# Interface mutations in an antibody Fv against RNA polymerase subunit 8B

Target, subunit 8B of DNA-directed RNA polymerases II, IV and V from Solanaceae: MDAFHFDEIIKVLKVDADGKKYDKVSRIEAESSDGATSFQLDIHSELYPMKRKELYRMVISTSLHMDGSAATSYPPEGKSLADKFEYIVHGLVYKVSMDGSGPDKKVVVYVSFGGLQLMLKSDPLKAQKFKLDQKLFLLLRKMVK

Starting Fv: VH: EVQLVESGGGLVQPKGSLKLSCAASGFDFEFFEMNWVRQAPGKGLEWVARIRKNSDGGVTYYADSVKDRFTISRDDSQSMLYLQMNNLKTEDTAMYYCVRFWSDYWGQGTSVTVSS VL: DIQMTQSPASLSASVGETVTITCRASGNINGDLAWFQQKQGKSPQLLVYNANSLDDGVPSRFSGSGSGTQYSLKINSLQPEDFGSYYCQHEGGYQWTFGGGTKLEIK

Here is the predicted structure of the unmutated complex.
Amino acid sequence: MDAFHFDEIIKVLKVDADGKKYDKVSRIEAESSDGATSFQLDIHSELYPMKRKELYRMVISTSLHMDGSAATSYPPEGKSLADKFEYIVHGLVYKVSMDGSGPDKKVVVYVSFGGLQLMLKSDPLKAQKFKLDQKLFLLLRKMVK
Amino acid sequence: EVQLVESGGGLVQPKGSLKLSCAASGFDFEFFEMNWVRQAPGKGLEWVARIRKNSDGGVTYYADSVKDRFTISRDDSQSMLYLQMNNLKTEDTAMYYCVRFWSDYWGQGTSVTVSS
Amino acid sequence: DIQMTQSPASLSASVGETVTITCRASGNINGDLAWFQQKQGKSPQLLVYNANSLDDGVPSRFSGSGSGTQYSLKINSLQPEDFGSYYCQHEGGYQWTFGGGTKLEIK
């Protein structure tokens, strides 16, 4: 699936660890259940509150089509990722860099969703689809354990 | 409820083999890195092996003490984790635990005794 | 690879006392450290993650602290159910690393 850049279960580890800067925005810190990815994400917390220890499915995709296609038309009813998720934002990859060396080397991907930030650190193979200037959707749905 | 249940332990002679199983339930097993951790009688915890999820190539890592003798594997359709243990040594005697990533859930353990 | 040095190896204390267990990492682990409790005959249970965050259901008399290479688990006002073994853990690059453990016994 070329459109799906990320599809993982994540656990919220921290919420506003450095204090809350804006009333309607929280910064979460989270890890994926596959052991490969950690990230910081700004969210519209008034609209979509997230709490420490909660699990979410997080999808990052170039398309809202559920099959991962990059079709130019609107997905048919019941075939949109938006119908399966609770929180959806659209943004732009503005930086891709490297952190560390050797076996601990990570790719760091930066995405802006209208000023709300994602900084995602992942194993190089997991992050290989992210390219500078890509437009992406980020989708969240709360999971039971 | 999240559950991890190990089985397949027992008494085995040196240079013998055993295969341990871990049945997982109550969570989306296919999304998780899984691990084996062991504890020799009266001793501390020792990490043994790690397997990443199959959609990421199922990459495996091993402690030096077990490398080339043990093989970790998974069957996502049955939500099973395995540890194939070959060429067993007396120092492999331990309780073996199945652990999911974040280490928030551990199995009850299965006992392996390697003795002549 | 990161080595974890846990101390003391054993500790005797009375109910109501306060104790501290320490872990030292051979290099900066940036708060990526967990603490586990293991009661005799049972599997380990997570107490603290990310150095200072209590897992759900863990009593507030437990606290984790530290940064860089030095980390501590503090248990205030010990209760009978707190006796057992304690381990720190770091999840590094390819491997998990456990401290050597601390056996906490009733005096």

Binder residues carry the prefix HC (heavy chain) or LC (light chain), and unprefixed residues belong to the target. Numbering is sequential along each chain. All structures and effects were derived by computation, and none was measured experimentally.

The site had two chemically distinct sides. The heavy chain met a largely acidic surface around D7–I10 and E31–G35, with D123 and K126 alongside. The light chain faced L13 and the basic pair R52 and K53, and also reached P103. The starting Fv served as the first lead.

## CDR-H1, CDR-H2 and CDR-L2

Design 1 combined HC F31→L, HC D56→L, LC D55→Y and LC D56→E, and gave a large predicted loss. In the current lead, HC F31 of CDR-H1 lay against D7, E8 and I9, and HC D56 of CDR-H2 paired with K126. Both CDR-L2 aspartates met K53, LC D55 through a salt bridge. The variant could not be placed reliably, so the cost of removing a ring and these charge pairs could only be inferred.

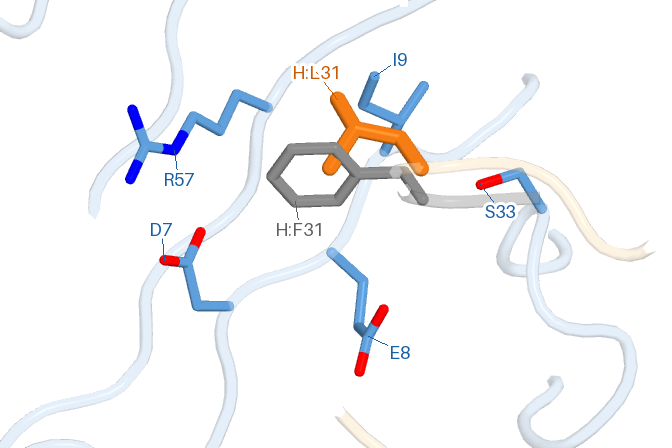
HC F31→L near D7, E8, I9 and S33, overlaid on the earlier pose, with the old side chain gray, the new one orange and target residues blue. In every panel, a dashed line is a polar contact in that particular model; the text counts only contacts that most of the models share.

With HC K53→E, HC D56→R, LC N50→Y and LC D56→Q, design 2 had much weaker predicted binding. Previously, HC K53 had formed a salt bridge with E8, while LC N50 had only grazed L13 and K14. No dependable pose emerged, but the two CDR-H2 charge reversals plausibly set like charges against E8 and K126.

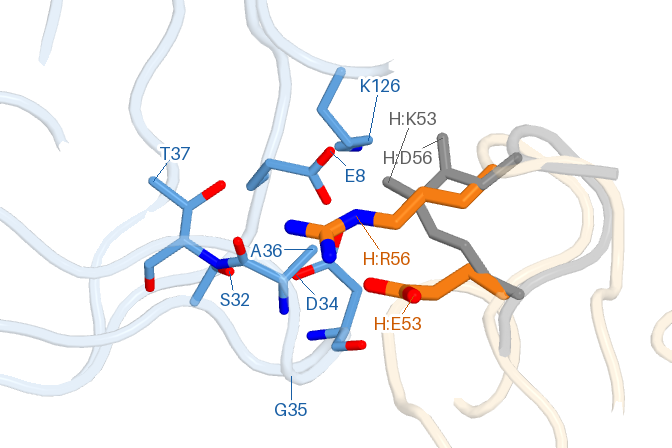
HC D56→R and HC K53→E, overlaid on the earlier pose, near E8, D34 and K126.

## The central pocket and the D34 loop

Design 3 carried HC W102→V, HC Y105→W, LC N50→K and LC Y94→F, and predicted binding was sharply reduced. HC W102 of CDR-H3 had nestled among I10, K11, S32, S33 and L55 and hydrogen-bonded to E31. By comparison, HC Y105 had merely brushed K145, and LC Y94 of CDR-L3 had rested on P103. The new contacts were uncertain, though valine was probably too small to replace the indole.

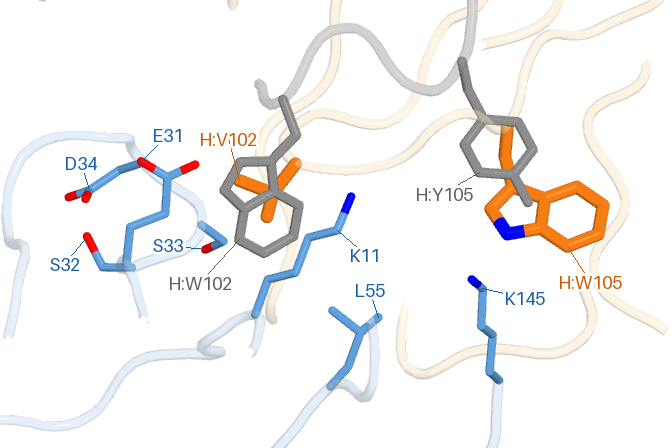
HC W102→V and HC Y105→W with K11, E31, S33, L55 and K145.

Design 4 paired HC E33→A with HC K53→R and produced a predicted gain, becoming the current lead. In CDR-H1, HC A33 kept the backbone hydrogen bond to S33 while removing a negative charge beside D34. HC R53 retained the E8 salt bridge and added hydrogen bonds to the D7 backbone and, through its own backbone, to D34. Nearby, HC R52 gained a salt bridge to D34, although those from HC D104 to K11 and LC D55 to K53 were lost. A better match to the acidic surface was the likely cause, but neither mutation was tested alone.

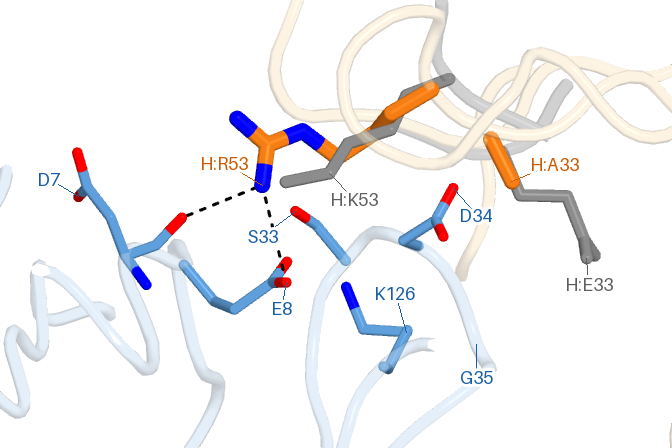
HC K53→R and HC E33→A with D7, E8, S33, D34 and K126.

The mutations of design 5, HC A33→Y, HC D56→Y, LC L54→Y and LC D56→E, were predicted to diminish binding greatly. In the current lead, the LC L54 backbone bonded to K53, and LC D56 paired with K53 and K145. Tyrosine in place of HC A33 may have crowded the close approach to S33 and D34, but there was no trustworthy pose to confirm this.

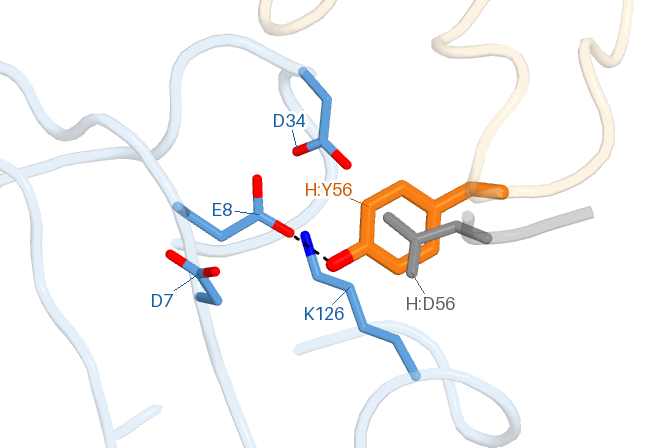
HC D56→Y with D7, E8, D34 and K126.

## CDR-H2 between E8 and K126

Design 6 introduced HC D28→G, HC R52→L, HC Y105→D and LC Y49→S, and a large predicted loss followed. HC R52 had bridged D34 and D123, which leucine could not do. HC D28 of CDR-H1 had touched I9, and the framework residue LC Y49 had leaned on K53. Lost charge pairing and packing probably both contributed, although the variant's placement was unresolved.

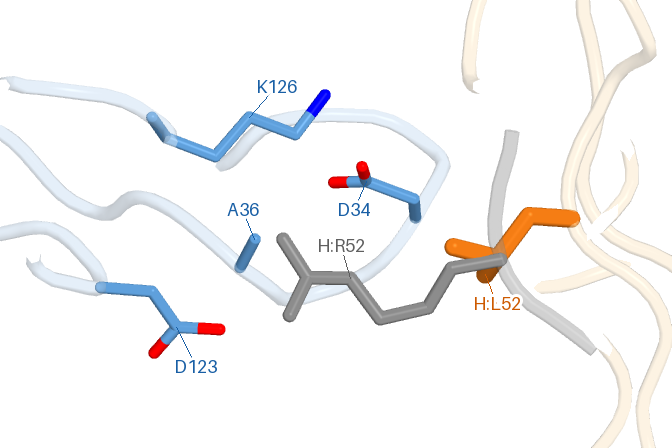
HC R52→L with D34, A36, D123 and K126.

In design 7, HC F32→Y, HC R52→W, HC R53→K and LC N50→T left predicted binding weaker. HC W52 lay against D123 and L125 but gave up the arginine's salt bridges. HC K53 still held D7 and E8 but no longer engaged D34. Contacts at the other two positions changed little, which suggested that the loss came from the arginine replacements.

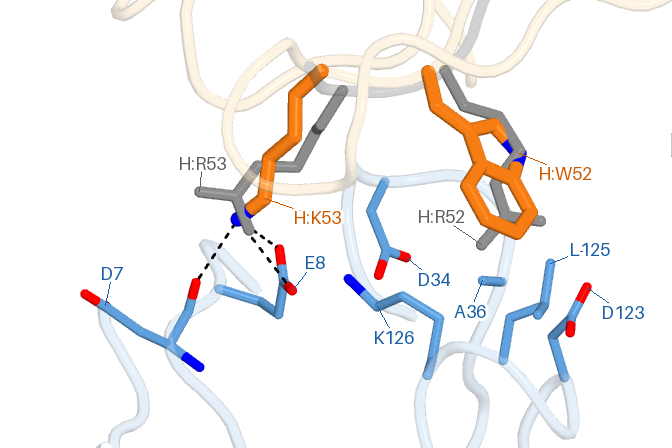
HC R53→K and HC R52→W with E8, D34, D123 and L125.

Design 8 made the single mutation HC D56→Y, which was predicted to boost binding and was carried forward. The aspartate had paired with K126 but sat close to the acids E8 and D34. Tyrosine hydrogen-bonded to E8 and packed against E8, D34, A36 and K126. Relief of repulsion and added packing apparently outweighed losing both that pairing and the salt bridge from HC R52 to D34. The same mutation had been part of design 5, showing how a combination can conceal a favorable change.

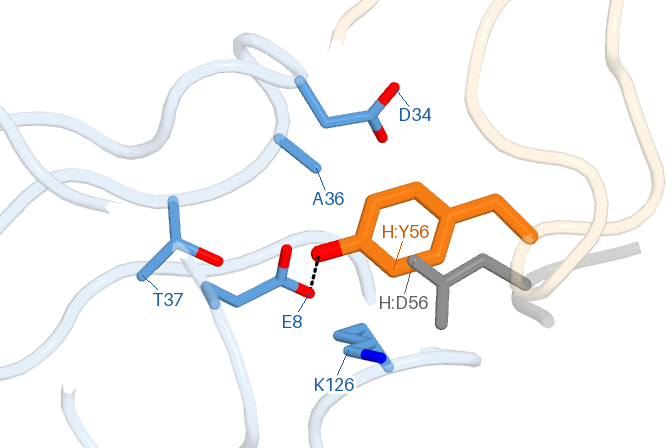
HC D56→Y with E8, D34, A36, T37 and K126.

## The light-chain rim

Design 9 comprised HC E30→D, LC N52→D, LC S53→G and LC Y94→R. Predicted binding was improved, and all four entered the current lead. LC N52 and, by this stage, LC Y94 had lacked stable contacts. Now LC D52 in CDR-L2 formed a salt bridge with target R52, while LC R94 paired with target D104 and hydrogen-bonded to the P103 backbone. LC G53 gave up a hydrogen bond to target R52, and HC position 30 still made no lasting contact. The new complementary charges offered the likeliest explanation.

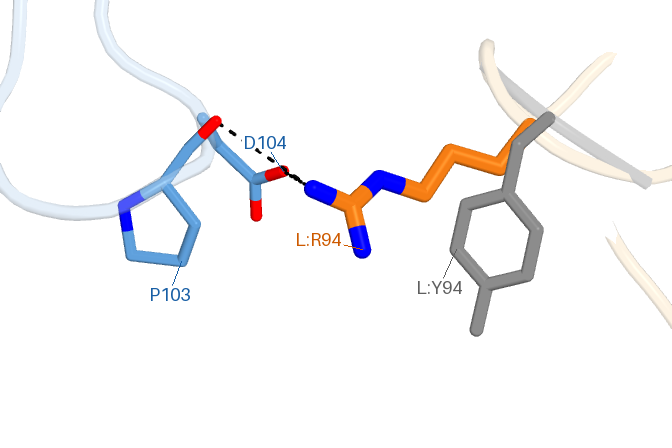
LC Y94→R with target P103 and D104.

## CDR-H3 and CDR-H1 around S33

Under HC F101→R and LC N50→Q in design 10, predicted binding was essentially unchanged, and the current lead was kept. HC F101 of CDR-H3 had covered E31, S33 and G35. Arginine occupied much the same surface, pairing with E31 and bonding to the S32 backbone, but LC D32 now lay unfavorably near E31. These effects may have cancelled. LC Q50 preserved the contact with L13.

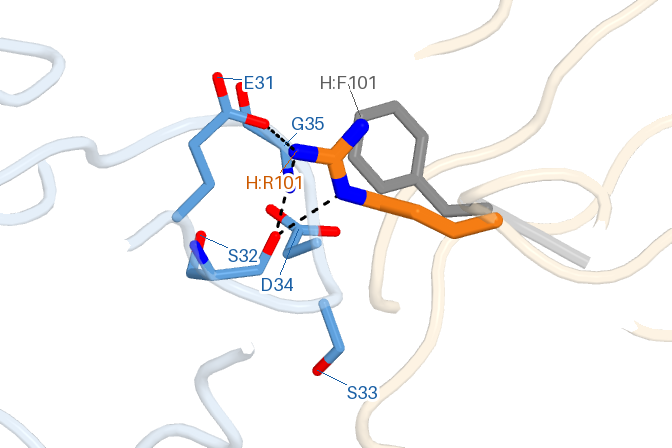
HC F101→R with target residues E31 through G35.

Design 11, with HC F31→Y, HC A33→L, HC F101→P and LC G53→S, showed a predicted loss. HC Y31 added a hydrogen bond to D7, LC S53 restored one to target R52, and HC L33 kept the alanine's contacts. However, HC P101 scarcely reached S33, and its neighbor HC W102 slipped off I9 and I10. Reduced central packing seemed to matter more than the added hydrogen bonds.

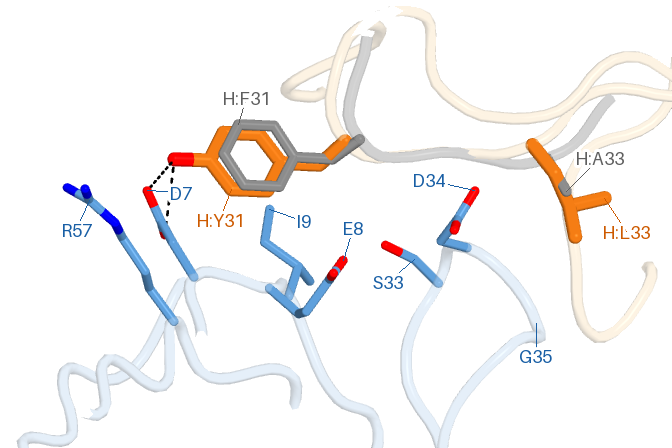
HC F31→Y and HC A33→L with D7, E8, I9, S33 and D34.

Design 12 tested HC F32→Y alone, and predicted binding stayed about level. Either ring rested on S33, and the hydroxyl added no evident contact. The mutation was not retained.

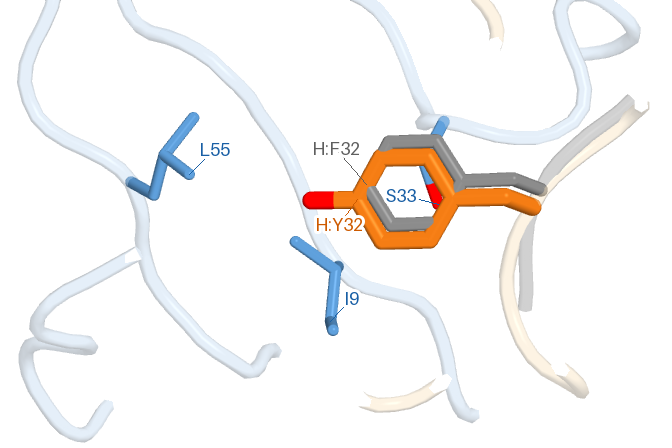
HC F32→Y with I9, S33 and L55.

For design 13, HC F32→N, HC A33→Y, HC Y56→Q and HC W102→Y, predicted binding was far weaker. These mutations removed rings from S33 and K126, shrank the central indole and again put tyrosine beside D34. Without a credible pose, the loss could not be assigned among them.

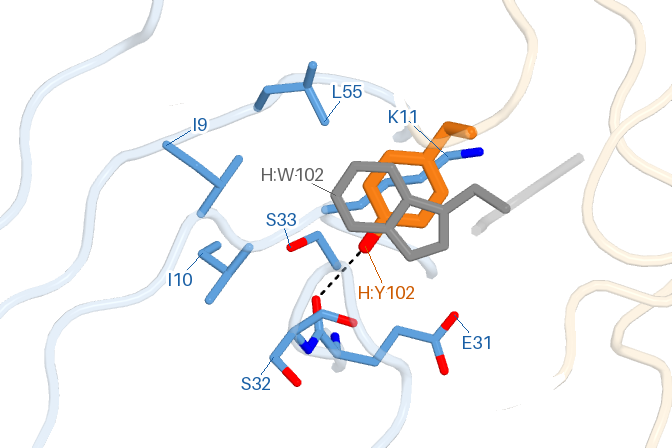
HC W102→Y with I9, I10, K11, E31, S33 and L55.

Design 14 combined HC F32→Y, HC W102→R, LC Y49→F and LC R94→K, and predicted binding was reduced. HC R102 formed a salt bridge with E31 but left the rest of the tryptophan's pocket. LC F49 lost K11, L13 and the hydrogen bond to the K53 backbone. LC K94 kept the D104 pairing without the bond to P103, while HC Y32 added contact with I9. Loss of the indole's broad packing was a likely contributor, though it was not isolated.

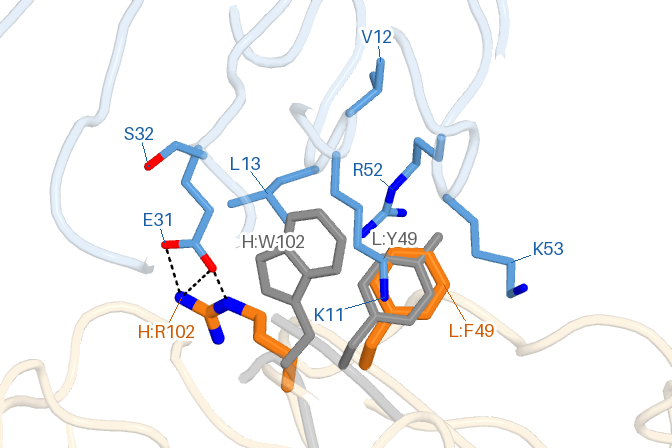
HC W102→R and LC Y49→F with target K11, L13, E31, R52 and K53.

## The whole interface

Design 9 was the best overall, with a confidently modelled interface and a large predicted gain over the start. It carried HC E30→D, HC E33→A, HC K53→R, HC D56→Y, LC N52→D, LC S53→G and LC Y94→R.

Final Fv: VH: EVQLVESGGGLVQPKGSLKLSCAASGFDFDFFAMNWVRQAPGKGLEWVARIRRNSYGGVTYYADSVKDRFTISRDDSQSMLYLQMNNLKTEDTAMYYCVRFWSDYWGQGTSVTVSS VL: DIQMTQSPASLSASVGETVTITCRASGNINGDLAWFQQKQGKSPQLLVYNADGLDDGVPSRFSGSGSGTQYSLKINSLQPEDFGSYYCQHEGGRQWTFGGGTKLEIK

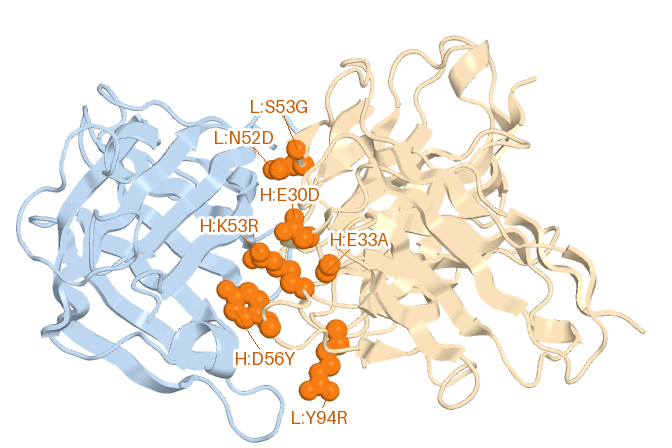
The final complex, with the target pale blue, the binder pale orange and side chains that differ from the start as orange spheres.

The predictions favored an aromatic core, with HC W102 between I9, K11, E31 and L55, HC F31 along D7–I9, and LC Y49 against L13 and K53. Around the acids E8, D34 and D123, they favored arginines at HC 52 and 53, a small neutral residue at HC 33 and tyrosine at HC 56, the only gain traced to a single mutation. At the rim they favored complementary charges: acids at LC 52, 55 and 56 facing target R52 and K53, and arginine at LC 94 facing target D104. Tyrosine at HC 32 and arginine at HC 101 appeared tolerated.

The changes to avoid, all inferred from combined mutations, were replacing HC W102 or HC R52, reversing the CDR-H2 charges, adding bulk at HC 33 and placing proline at HC 101.